Client: My target is a DUF2917 domain-containing protein from Andreprevotia: MLNDQQHLNIPEQLQALPCGRVVVLPANAQVNVHAGLLWITDDGDQDIVLAAGNSHRGQGRMLAEALEPALFDVDRPDATPVAG

The starting design is a 70-residue minibinder: PPLKIKEAFGPENADIAERIEELIEGMRELGFPEKADNIEELVEEVPDEPILILRFATRMYEEAVRAAAA

What is its site like?

Consultant: The target's strands offer a hydrophobic patch of Val22, Val24 and Leu63, bordered by Trp39, Glu65, Arg61 and an aspartate-rich loop. All structures and binding effects here are computed, not measured, and may be mistaken.

Client: What do the first trial's mutations, E45V in helix 3 and R55H in helix 4, do?

Consultant: They are predicted to destabilize the complex greatly. Binder Glu45 originally rests against target Val24, while binder Arg55 forms salt bridges with the target's Asp45 and Asp47. Shorter, mostly neutral histidine probably suits that acidic loop less, but the variant cannot be placed reliably. The starting design remains the parent sequence, on which the next trial builds.

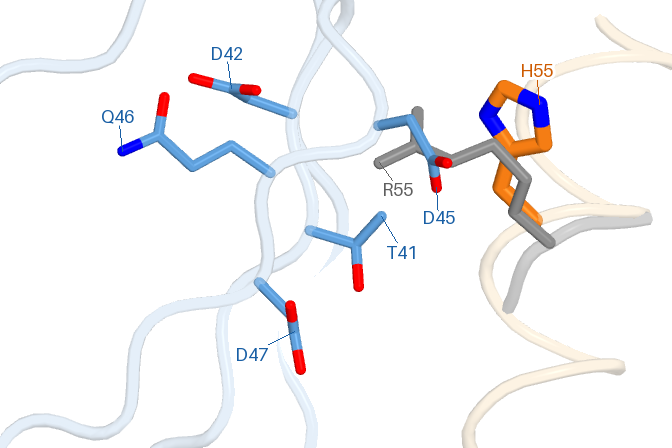
R55H is shown near target Asp42, Asp45 and Asp47, with the old side chain gray, the new one orange and target residues blue. In every panel, a dashed line is a polar contact in that particular model; the text goes by what most predictions agree on, which may be fewer bonds.

Client: What about E45R with the loop mutation D48R?

Consultant: That ranks far worse, with no dependable pose. Binder Asp48 normally pairs with target Arg61, so arginine could turn attraction into repulsion, though E45R may contribute too.

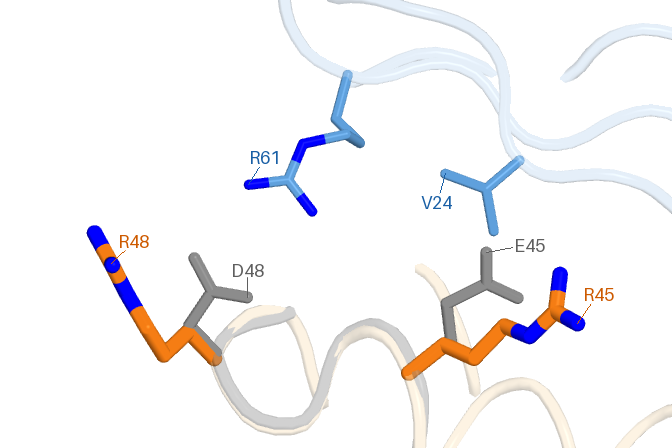
E45R and D48R are laid onto the parent's pose beside target Val24 and Arg61.

Client: And N38W in helix 3 with E49R in the loop?

Consultant: They are predicted to impair binding severely. In the parent, Asn38 hydrogen-bonds to the target's Gly20 backbone, and Glu49 lies against target Arg61. Tryptophan might crowd the backbone and arginine repel Arg61, but the new arrangement is uncertain.

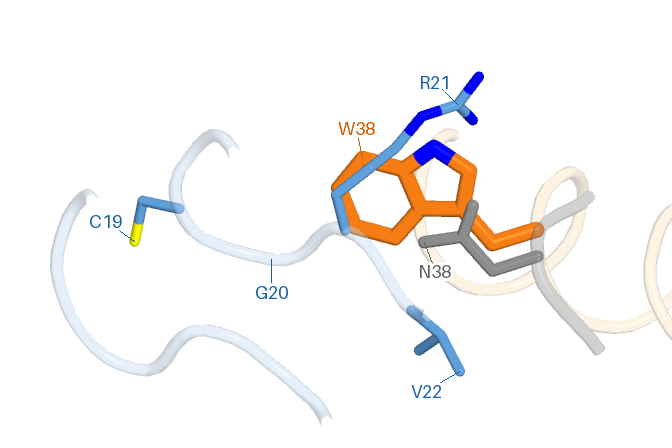
N38W appears beside target Gly20, Arg21 and Val22.

Client: How do I53A and F56V, both in helix 4, fare?

Consultant: The pair ranks worse. Binder Phe56 spans target Val22, Leu63, Ala64 and Glu65; valine keeps the first two and touches Thr41, probably filling the patch less fully. Binder Ile53 only grazes target Leu63, and alanine makes no lasting contact.

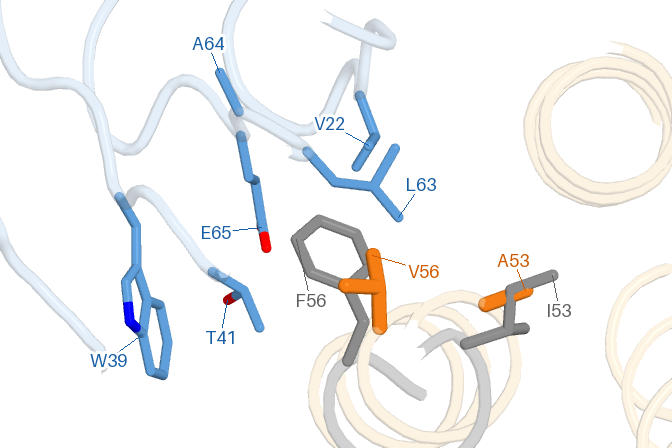
F56V and I53A are shown with target Val22, Thr41, Leu63 and Glu65.

Client: What happens with E49G and, in helix 4, R59E?

Consultant: This trial ranks far worse and yields no trustworthy pose. Binder Arg59 leans on target Trp39 and pairs with Glu65, which glutamate would plausibly repel. Glycine also removes the binder side chain that meets target Arg61.

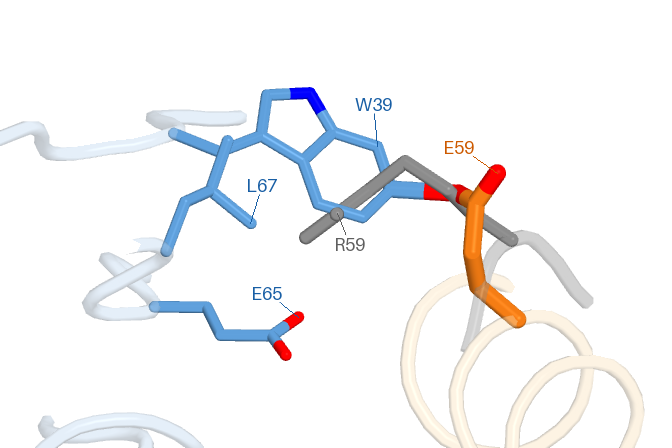
R59E is drawn with target Trp39, Glu65 and Leu67.

Client: What about L3I in a loop and E63R in helix 4?

Consultant: Together they are predicted to stabilize the complex, and both enter the parent sequence. Binder Glu63 sits near the like-charged target Glu65; arginine instead forms a salt bridge with it and reaches target Trp39 and Leu67, while binder Arg59 gives up its own bridge to Glu65. Binder position 3 has no consistent target contact either way, so the charge reversal is the likelier cause, though it is not tested alone.

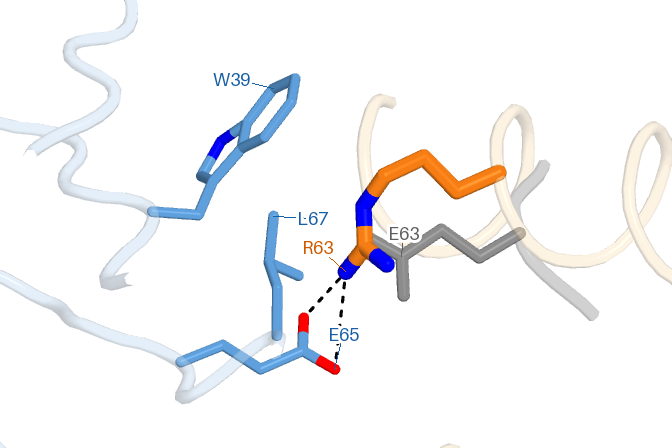
E63R appears with target Trp39, Glu65 and Leu67.

Client: From that parent, how do N38A and E49S do?

Consultant: They rank far worse. Binder Ala38 still touches target Val22 but loses the hydrogen bond to Gly20. Binder Ser49 hydrogen-bonds to target Arg61, perhaps a poor substitute for a negative charge beside it.

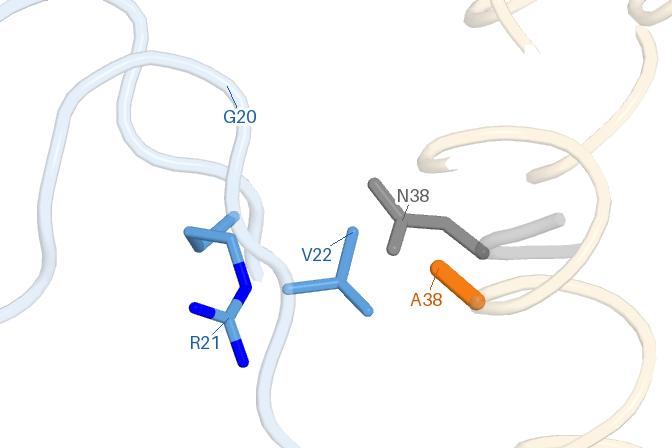
N38A is shown near target Gly20, Arg21 and Val22.

Client: And K35S in helix 3 with F56K?

Consultant: These are predicted to impair binding heavily. Serine loses binder Lys35's salt bridge to target Glu65. Binder Lys56 adds hydrogen bonds to target Thr41 and the backbones of Trp39 and Leu63, but they may not repay the cost of putting a charge on a hydrophobic patch.

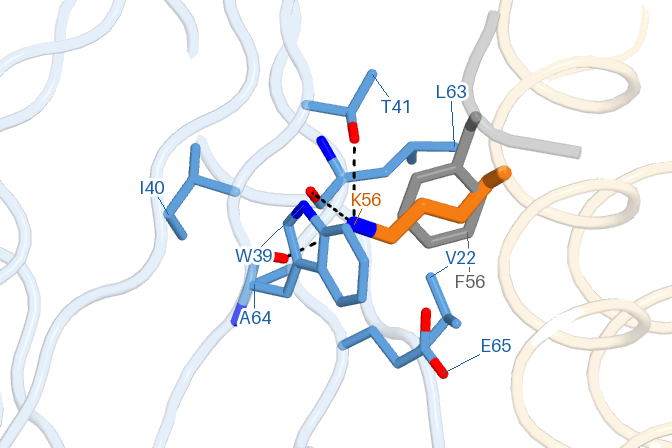
F56K is drawn among target Val22, Trp39, Thr41, Leu63 and Glu65.

Client: What if N38A comes with E49A?

Consultant: The design ranks far worse. The hydrogen bond to target Gly20 again disappears, and binder Ala49 scarcely reaches target Arg61. Either loss could matter.

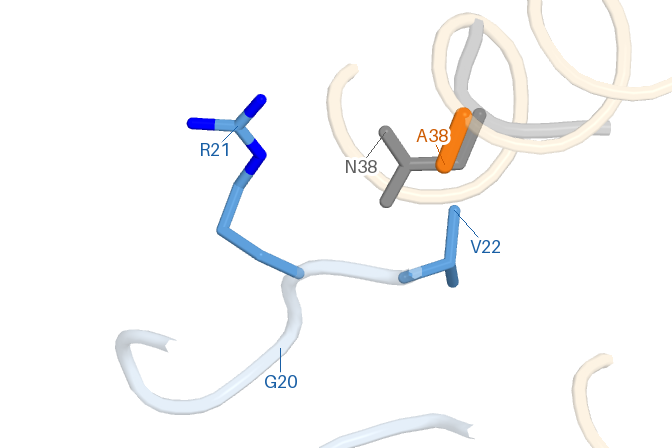
Target Gly20, Arg21 and Val22 are shown around N38A.

Client: How about K35Y and F56Y?

Consultant: The tyrosines are predicted to destabilize the complex markedly. Binder Tyr35 loses the salt bridge to target Glu65 and finds no stable partner. Binder Tyr56 keeps much of phenylalanine's packing and hydrogen-bonds to Glu65, so the cost may lie in the missing bridge, in burying a hydroxyl, or both.

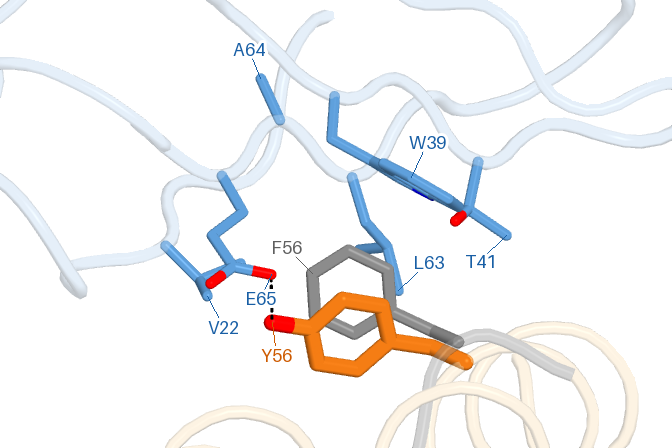
F56Y appears with target Val22, Leu63 and Glu65.

Client: What do D48W and F56A give?

Consultant: A design that ranks far worse and has no settled position. Tryptophan cannot replace the salt bridge to target Arg61, and alanine lacks the ring covering target Val22 and Leu63, so two anchors probably go at once.

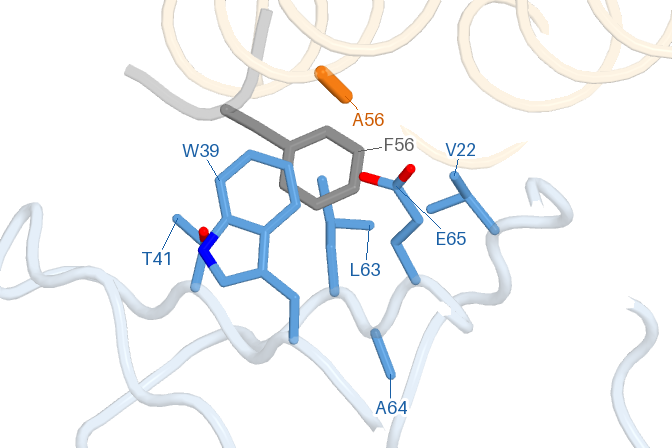
F56A is shown by target Val22, Thr41 and Leu63.

Client: And L42M in helix 3 with F56E?

Consultant: This pair is predicted to impair binding sharply. Methionine retains leucine's contacts with target Val22 and Leu63. Glutamate looks the likelier problem, bringing a negative charge onto the patch near target Glu65, which also loses its bridge to binder Lys35.

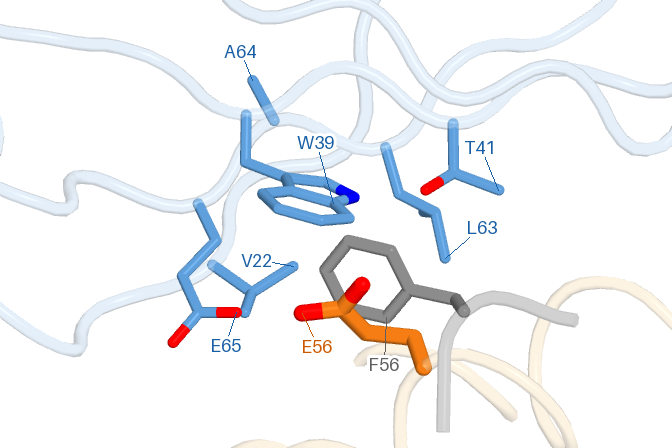
F56E is drawn beside target Val22, Leu63 and Glu65.

Client: What comes of R55Q with R63E?

Consultant: It ranks far worse, leaving the pose unresolved. In the current parent, Arg55 touches target Thr41 and hydrogen-bonds to the Asp42 backbone, which shorter glutamine may not reach. R63E presumably restores the repulsion with target Glu65.

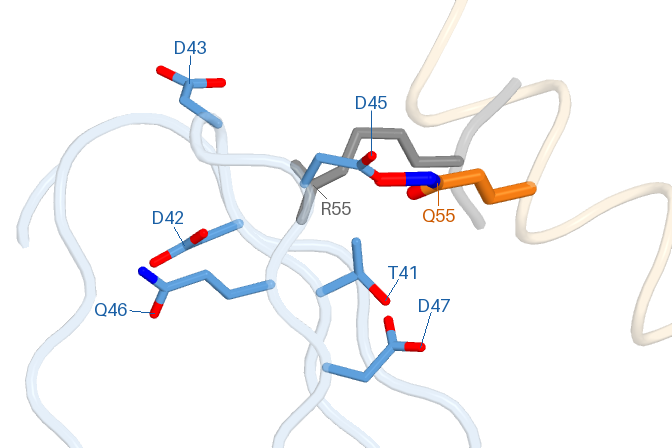
R55Q appears near target Thr41, Asp42, Asp45 and Asp47.

Client: How do E49Q and R63F compare?

Consultant: They are predicted to destabilize the complex strongly, and the new contacts are unclear. Phenylalanine could in principle lie against target Trp39, but cannot replace arginine's salt bridge with Glu65. Glutamine also removes the negative charge beside target Arg61.

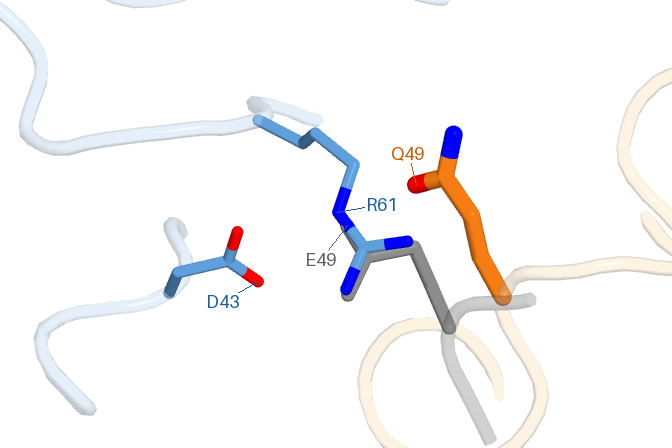
E49Q is shown with target Asp43 and Arg61.

Client: What about I53W with R63H?

Consultant: That trial ranks far worse. Binder Trp53 gains packing against target Val24 and Leu63, but binder Leu42 loses Leu63 and binder Val46 loses Val24, suggesting that the large ring displaces its neighbors. Binder His63 hydrogen-bonds to target Trp39 and Asp47 but gives up the Glu65 bridge.

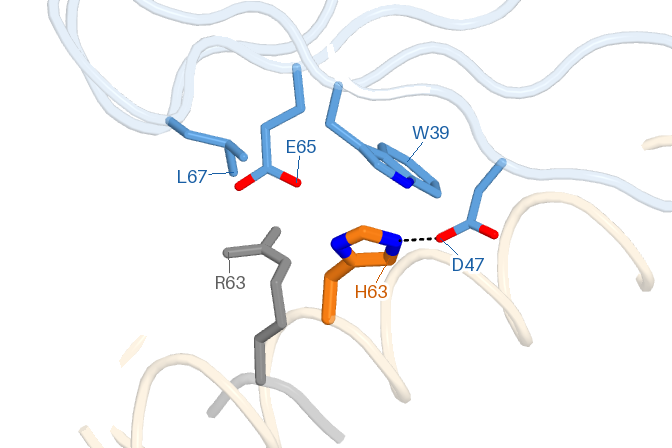
R63H is drawn with target Trp39, Asp47, Glu65 and Leu67.

Client: And E12R in a loop with E22R in helix 2?

Consultant: They are predicted to improve binding, and both are kept. Neither position holds a contact with the target before or after, although binder Glu41 gains a salt bridge to target Arg21. A less negative binder may suit this acidic site, but the contacts do not directly explain the gain.

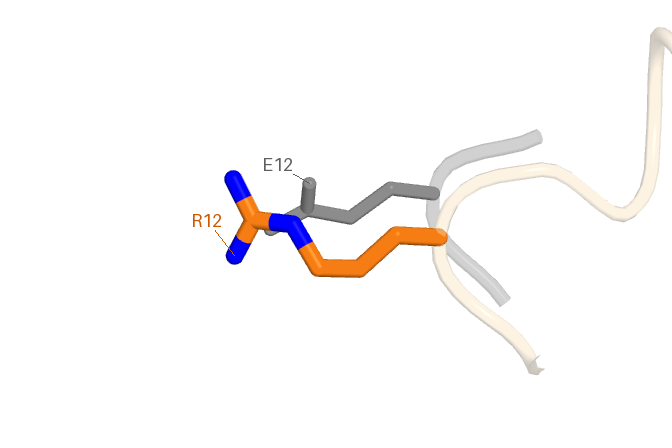
E12R is shown with no target residue close enough to draw.

Client: Which design is best overall?

Consultant: The one carrying L3I, E12R, E22R and E63R, which ranks far better than the start and has a confidently predicted interface: PPIKIKEAFGPRNADIAERIERLIEGMRELGFPEKADNIEELVEEVPDEPILILRFATRMYERAVRAAAA

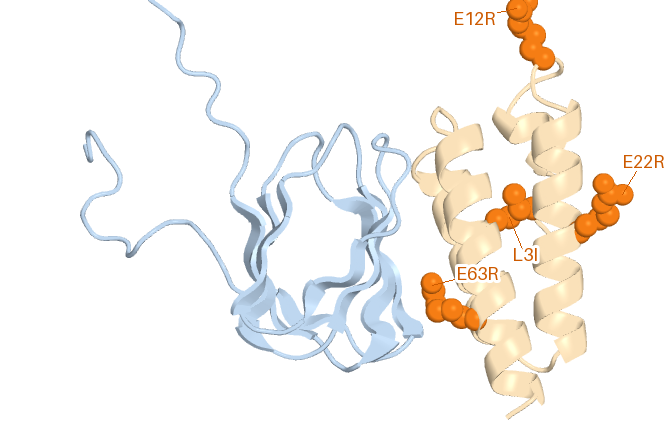
The whole final complex shows the target pale blue, the binder pale orange and side chains that differ from the start as orange spheres.

Client: So what does this target want from a binder?

Consultant: The predictions favor a hydrophobic center, with binder Leu42, Leu52 and aromatic Phe56 covering the patch around target Val22 and Leu63. Around it, they favor matched charges: binder Lys35 and Arg63 for target Glu65, binder Arg55 and Arg59 along the acidic loop, and binder Asp48 and Glu49 for target Arg61. Binder Asn38 adds a compact hydrogen-bonding partner for the target's Gly20 backbone.

They disfavor shrinking binder Phe56 or making it polar, placing acids near target Glu65, and stripping acids from beside target Arg61. Since every mutation comes with a partner, these preferences for single positions remain inferences.